User: The target is a tail protein from metagenomes, possibly just one domain of it.

Target sequence: MARVTRTITSDAFTDPVKLSGYFNLSISGTWTGTITVQRSFDLGDTWHDVDTFTANTEEYGLEPEHTNAVYYRIGAKSSAFTGGSCNLRLSN

Starting nanobody, numbered sequentially along the chain: EVQLVESGGGLVQAGGSLRLSCAASGSIVSTSDVGWYRQAPGKQRVVVASIDSDGITRYSNSVKGRFTISRDNAKNTVYLQMNSLKPEDTAVYYCWLQDRNRDDYWGQGTQVTVSS

This is the structural model for those sequences.
């Protein structure tokens, strides 16, 4: 089940999604730049980098926190998207 | 399937108050994480407030001190009391629930418009 998706053509992120345990990420399309996965412990006021990708990717992640709300987003940070169109998904 | 129905949105002048309600179709509010997102025109949907199954509330900095999330487990309902409203609070507000299986449920959204 998809939790959040976005197709980007410039620096942008998906909407935030609360994740816990194993989750999936998907990066697809024809694009150049760096895609970053971020998480937040304060409802999206501040974001922390978790991982980065420079090519299409199908991966999983693990959020071990079981007692607090942890929110994720995936996208391109300022000046990180250099061309094309990139499809982004985070899901459980 | 859980259904969430928001109510209480509308037009209000800056400095005013509104109370949003979100009624869930099952007796699952007490065991779930629940919250409110909002989406302003042309903007991404963002988290505004949450309350977890243990009763811990959290707020984005943009609403701290002005908004209060609460729940009534007997009525299976979540509330968002919004005080000191600003034009920047204009958005569609969505009720959100994540059950103990980590399944997400969303309401249809209710429009809040704050005029200057």
């Amino acid at each position: 089940m998809a939790r959040v998706t976005r197709t980007i053509t410039s620096d942008a992120f998906t909407d935030p999604v609360k994740l816990s345990g194993y989750f999936n990420l998907s990066i697809s399309g024809t694009w150049t730049g760096t895609i970053t996965v971020q998480r937040s412990f304060d409802l999206g006021d501040t974001w922390h980098d978790v991982d980065t990708f420079t090519a299409n990717t199908e991966e999983y992640g693990l959020e071990p926190e079981h007692t607090n709300a942890v929110y994720y987003r995936i996208g391109a940070k300022s000046s990180a998207f250099t061309g094309g169109s990139c499809n982004l998904r985070l899901s459980n | 399937e859980v259904q969430l129905v928001e109510s209480g949105g509308g037009l209000v002048q800056a400095g005013g108050s509104l109370r949003l309600s979100c009624a869930a179709s099952g007796s699952i509010v007490s065991t779930s994480d629940v919250g409110w997102y909002r989406q302003a025109p042309g903007k991404q949907r963002v988290v505004v407030a949450s309350i977890d199954s243990d009763g811990i509330t959290r707020y984005s900095n943009s609403v701290k001190g002005r908004f209060t999330i609460s729940r009534d487990n007997a009525k299976n309902t979540v509330y968002l009391q919004m005080n000191s409203l600003k034009p920047e609070d204009t958005a569609v507000y969505y009720c959100w629930l994540q059950d103990r299986n980590r399944d997400d449920y969303w309401g249809q959204g209710t429009q809040v418009t704050v005029s200057s």

All structures and binding outcomes here come from computation, not measurement.

In the binder's CDR3, the backbone of R102 hydrogen-bonds to target R3. What's the likely effect of R102S?

Advisor: Likely a gain in binding, so the swap is kept. S102 forms backbone-to-backbone hydrogen bonds with target M1 and A2. The loop may sit better against the start of the target chain, though these contacts don't reveal what the serine side chain adds.

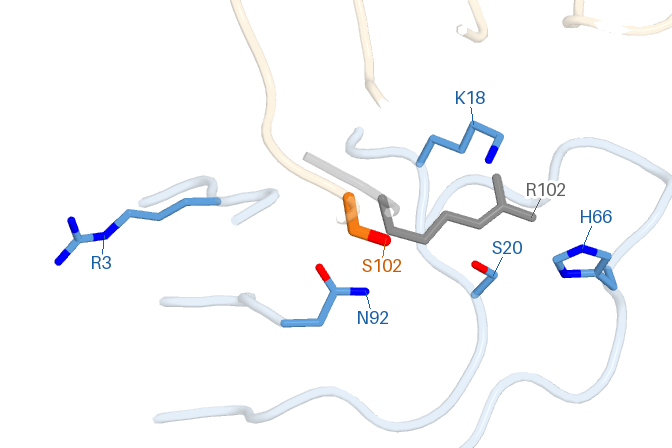
R102S near target R3, S20 and N92, with the old side chain gray, the new one orange and target residues blue. Throughout, dashed lines are the polar contacts of just the one model drawn; some don't hold up in repeat predictions, and the text doesn't count them.

User: Binder Q98, also in CDR3, lies against target K18 and hydrogen-bonds to both its backbone and side chain. Would Q98V be a step backward?

Advisor: Yes, predicted binding worsens sharply, and no reliable bound arrangement emerges. Valine is shorter and has no polar group, so it presumably cannot replace glutamine's bonds to K18.

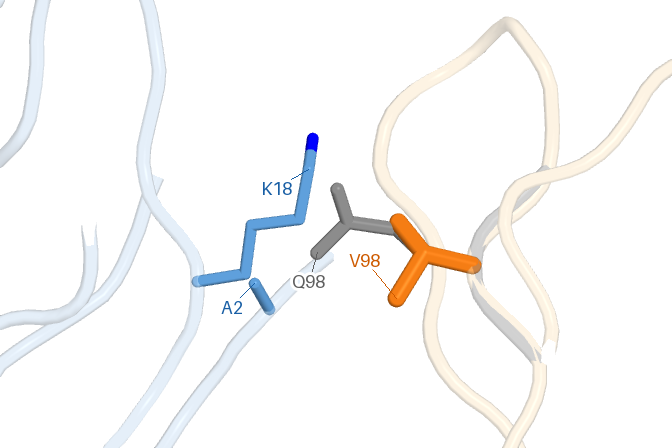
Q98V laid onto the earlier design's pose, near target A2 and K18.

User: R58 in the binder's CDR2 rests against target L43. Is R58I expected to raise or lower affinity?

Advisor: It is expected to lower it. I58 touches target L43 and A69, but that extra nonpolar contact is evidently not enough. Arginine's reach and ability to donate hydrogen bonds may matter here.

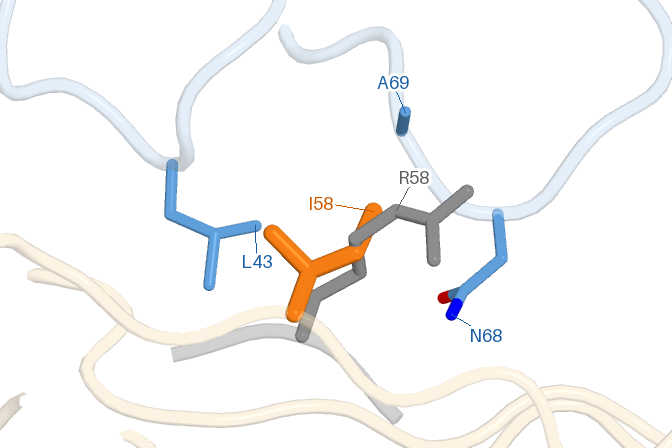
R58I beside target L43, N68 and A69.

User: Binder S50, in CDR2, only grazes target L43 and Y71. Would one expect weaker predicted binding from S50V than from the best design so far?

Advisor: No, comparable binding is predicted, and S50 stays. V50 settles against target L43, and binder R58 gains a hydrogen bond to the backbone of target A69. Valine may fill too little of the available space to matter.

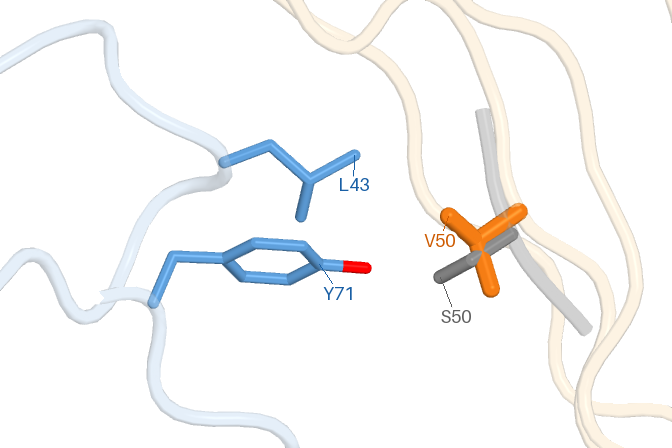
S50V next to target L43 and Y71.

User: Take binder Q98 again, with its hydrogen bonds and packing at target K18. Would Q98W leave predicted binding unaffected?

Advisor: No, predicted binding drops steeply, and the mutant finds no convincing placement on the target. Tryptophan's rigid rings probably cannot reproduce the bonding of glutamine's amide, and may crowd the site.

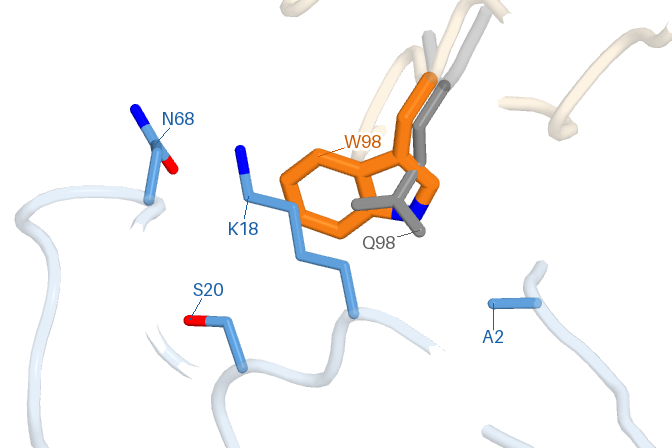
Q98W among target A2, K18, S20 and N68.

User: Does S50H, replacing the binder serine that brushes target L43 and Y71, weaken or strengthen the modelled grip?

Advisor: It strengthens the predicted grip, and this mutant becomes the best design so far. H50 nestles against target K18, L43, A69 and Y71, and hydrogen-bonds to Y71. Its flat, polar ring seems to span a space that serine and valine leave partly empty.

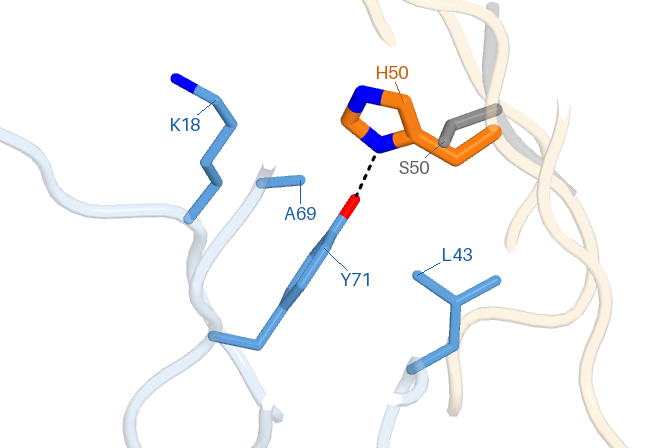
S50H with target K18, L43, A69 and Y71.

User: D103 in the binder's CDR3 hydrogen-bonds to the backbone of target M1. What's the likely effect of D103E?

Advisor: Likely no real change, so D103 remains. E103 makes the same bond, suggesting that an acidic side chain of either length can reach M1.

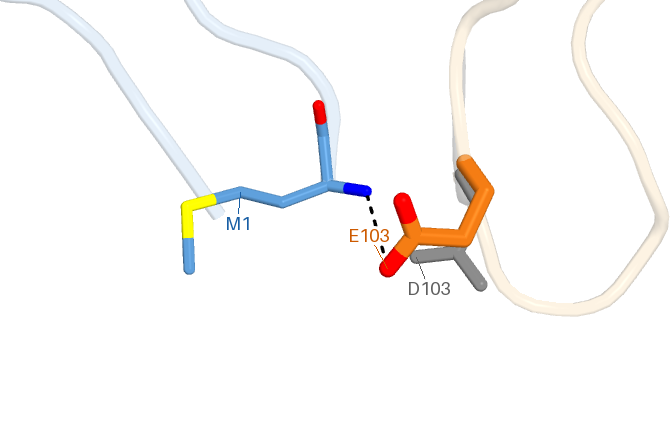
D103E beside target M1.

User: The next binder residue, D104, sits against target A2. Would D104L be a step backward?

Advisor: Yes, a large one in the predictions. L104 still touches A2, and new contacts form from binder Y37 to target Y71 and from binder S102 and D103 to target M1. However, binder H50 loses its packing with target L43 and Y71, and binder Q98 loses its bond to the target K18 side chain. The bulkier leucine may nudge the central contacts out of position.

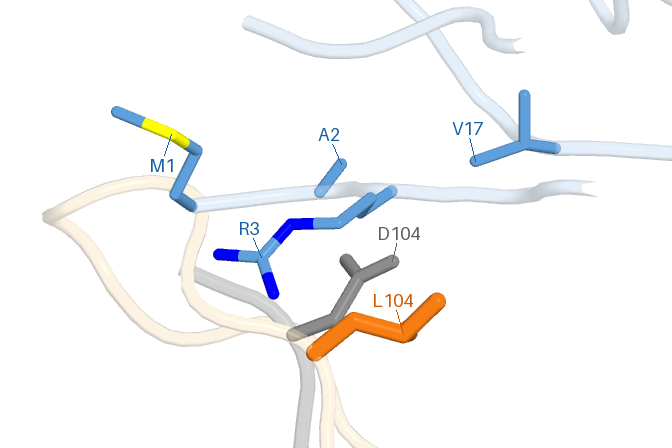
D104L near target M1, A2, R3 and V17.

User: D33 in the binder's CDR1 presses against target K18 and forms a salt bridge with it. Is D33Y expected to enhance or reduce affinity?

Advisor: It is expected to reduce it greatly, with no dependable model of the complex. Tyrosine removes the negative charge paired with K18 and adds a large ring, and either change could be responsible.

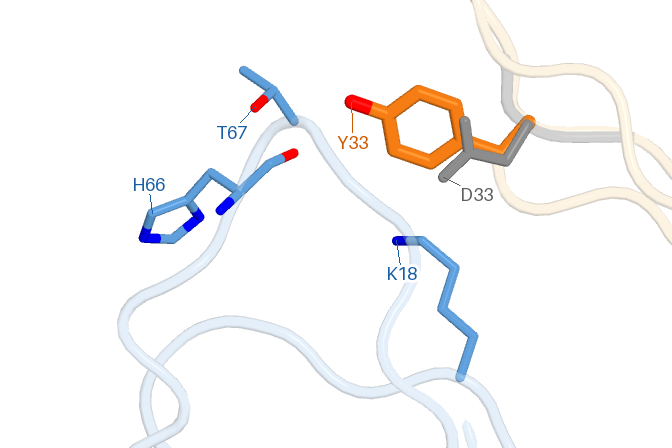
D33Y superimposed on the earlier design's pose, near target K18, H66 and T67.

User: Binder Q98 bonds to and lies along target K18, while binder S102 pairs backbones with target A2. Is weaker binding predicted for Q98D and S102T together?

Advisor: Yes, weaker binding is predicted. D98 makes a salt bridge with K18 in place of glutamine's contacts, and binder T102 and D104 pair backbones with target M1. Binder H50 loses contact with target L43, and binder D103 loses its bond to M1. Charge pairing may be a poor substitute for holding K18's backbone, but neither swap can be blamed alone.

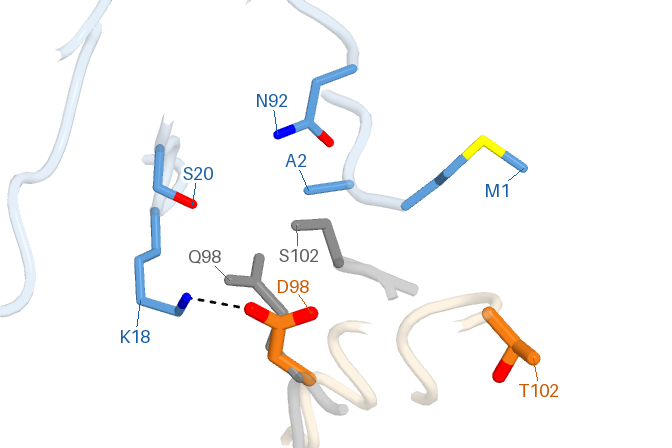
Q98D and S102T with target M1, A2, K18, S20 and N92.

User: Would R58V, at the binder arginine that leans on target L43, leave predicted binding unaffected?

Advisor: No, modelled binding falls a long way, and no trustworthy bound pose is found. Valine is even shorter than isoleucine and fares worse, which fits a need for reach at this position.

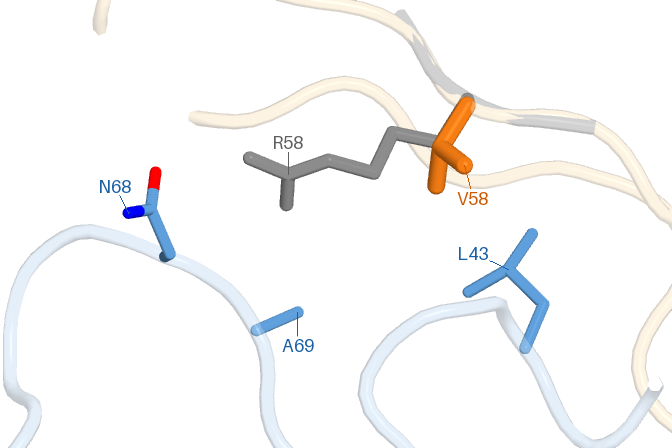
R58V overlaid on the earlier design's pose, by target L43, N68 and A69.

User: Y59 in the binder's CDR2 makes only glancing contact with target L43 and D45. Does Y59F weaken or strengthen the modelled grip?

Advisor: Neither, the predicted grip is essentially unchanged, and Y59 stays. F59 skims the same two residues, so the tyrosine hydroxyl appears to contribute little.

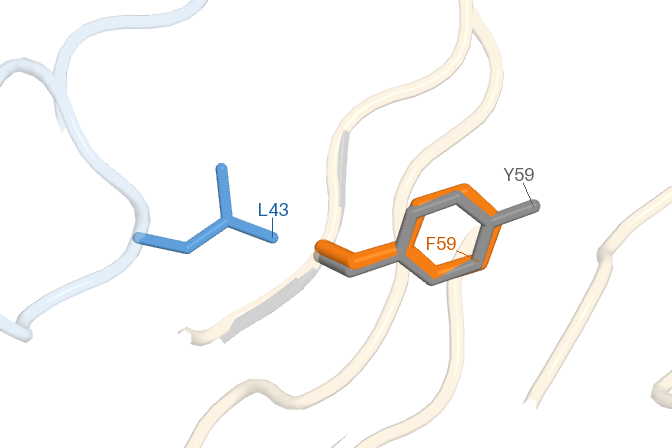
Y59F near target L43.

User: What's the likely effect of Q98R, replacing the binder glutamine that holds target K18 by backbone and side chain?

Advisor: Likely a loss in binding. R98 keeps the bond to K18's backbone and touches target R3, but brings its positive charge close to both. Binder S102 gains hydrogen bonds to R3 and binder D104 a salt bridge with it. Meanwhile, binder D33 loses its packing with K18, and binder H50 with target L43 and Y71. Repulsion and disturbed packing probably outweigh the additions.

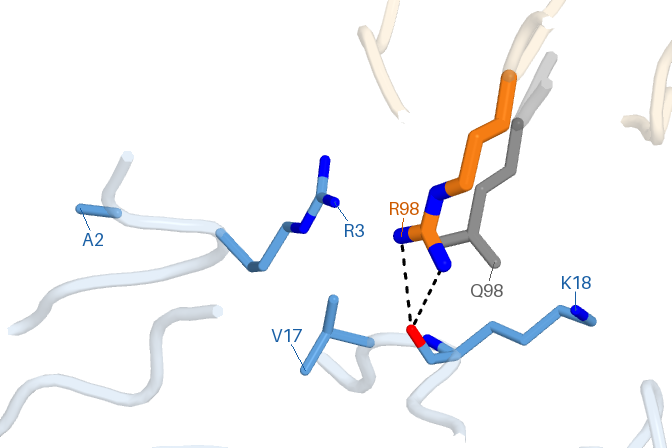
Q98R among target A2, R3, V17 and K18.

User: Binder S102 has a backbone-to-backbone bond with target A2. Would S102K be a step backward?

Advisor: No, the prediction is more like standing still, so S102 is retained. K102 pairs backbones with target M1 and A2, bonds to the backbone of target S20 and touches target N92. Binder D103 also settles against M1. These additions bring no clear benefit, perhaps because the backbone pairing matters most. Lysine's tolerance also suggests that positive charge alone doesn't explain arginine's poorer showing here.

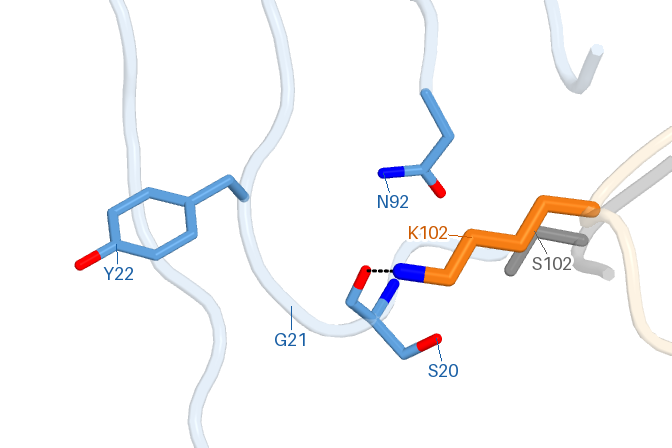
S102K near target S20, G21, Y22 and N92.

User: Binder D33 touches and salt-bridges target K18, and binder D104 rests on target A2. Are D33E and D104N together expected to enhance or reduce affinity?

Advisor: They are expected to reduce it markedly. Both new residues keep the old contacts, and binder S102 adds a backbone bond with target M1, but binder H50 loses its packing with target K18 and Y71. The longer glutamate might displace K18, although the effects of the two swaps cannot be separated.

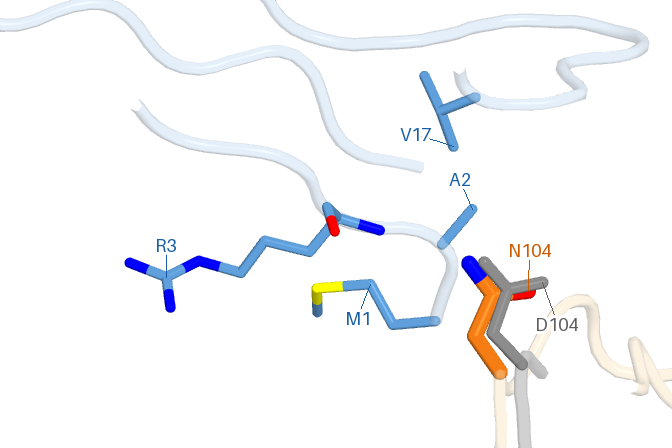
D104N, from the double mutant, near target M1, A2, R3 and V17.

User: D54 in the binder's CDR2 has no lasting contact with the target. Is the D54R mutant predicted to bind less well than the best design so far?

Advisor: No, better binding is predicted, and the swap is carried forward. R54 lies against target T67, and binder S102 gains a backbone bond with target M1. Arginine probably reaches a loop that aspartate cannot, and its charge may suit this acidic target.

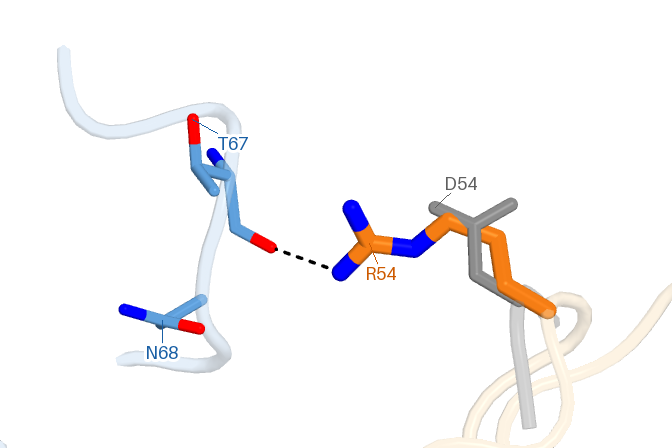
D54R beside target T67 and N68.

User: In the binder's CDR3, W96 lies against target K18 and D104 against target A2. Would W96E with D104S leave predicted binding unaffected?

Advisor: No, predicted binding rises, and both swaps are kept. E96 has no persistent target contact, while S104 still touches A2. Binder Y37 trades its bond to the backbone of target P16 for packing and a hydrogen bond with target Y71, and binder R45 gains a salt bridge with target D15. Binder H50 loses its bond to Y71, and binder S102 its backbone bond with A2. Smaller side chains may let the framework settle more favorably, but neither swap can take the credit alone.

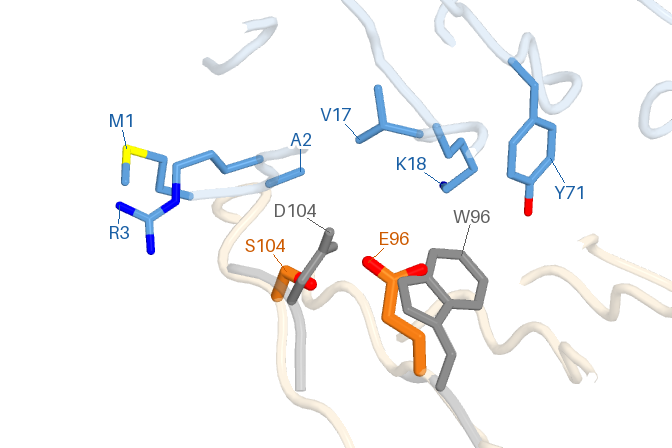
W96E and D104S with target M1, A2, R3, V17, K18 and Y71.

User: Which design comes out best overall?

Advisor: That last mutant, carrying S50H, D54R, W96E, R102S and D104S. It is predicted to bind far better than the starting nanobody, with a confidently modelled interface.

Final sequence: EVQLVESGGGLVQAGGSLRLSCAASGSIVSTSDVGWYRQAPGKQRVVVAHIDSRGITRYSNSVKGRFTISRDNAKNTVYLQMNSLKPEDTAVYYCELQDRNSDSYWGQGTQVTVSS

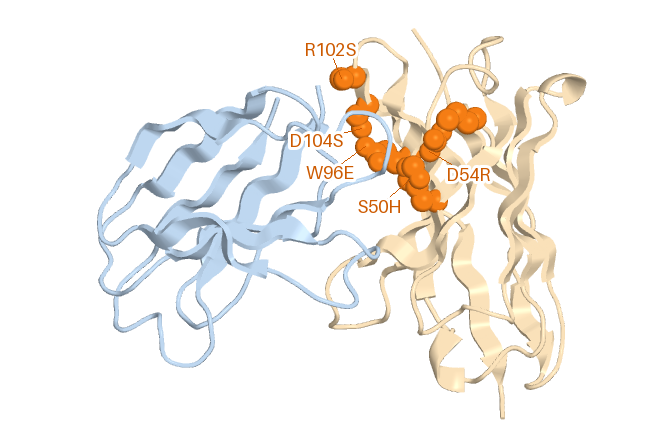
The whole final complex, with the target pale blue, the binder pale orange and side chains that differ from the start as orange spheres.

User: What does this target want from a binder?

Advisor: The predictions favor surrounding target K18 with an aspartate at binder 33 for the salt bridge, a glutamine at 98 for hydrogen bonds, and a histidine at 50 that also covers target L43 and A69. They favor long arginines at binder 54, reaching target T67 and N68, and at 58, touching target L43 and bonding to the backbones of target F41 and A69.

The framework supplies much of the rest. Binder Q44 and R45 hold the target's F13 to D15 stretch, binder Y37 and V47 meet target Y71, and binder N61 bonds to target D45. Only the structures support their roles, since none is swapped.

Near target M1 and A2, the predictions accept serine or lysine at binder 102, either acid at 103, and serine at 104 when paired with E96. They disfavor every tested replacement of binder Q98, tyrosine at 33, branched nonpolar residues at 58, leucine at 104, and D33E combined with D104N. Several weaker mutants gain peripheral contacts while loosening binder H50, so the predictions favor preserving the packing around target K18, L43 and Y71 over adding contacts at the edge.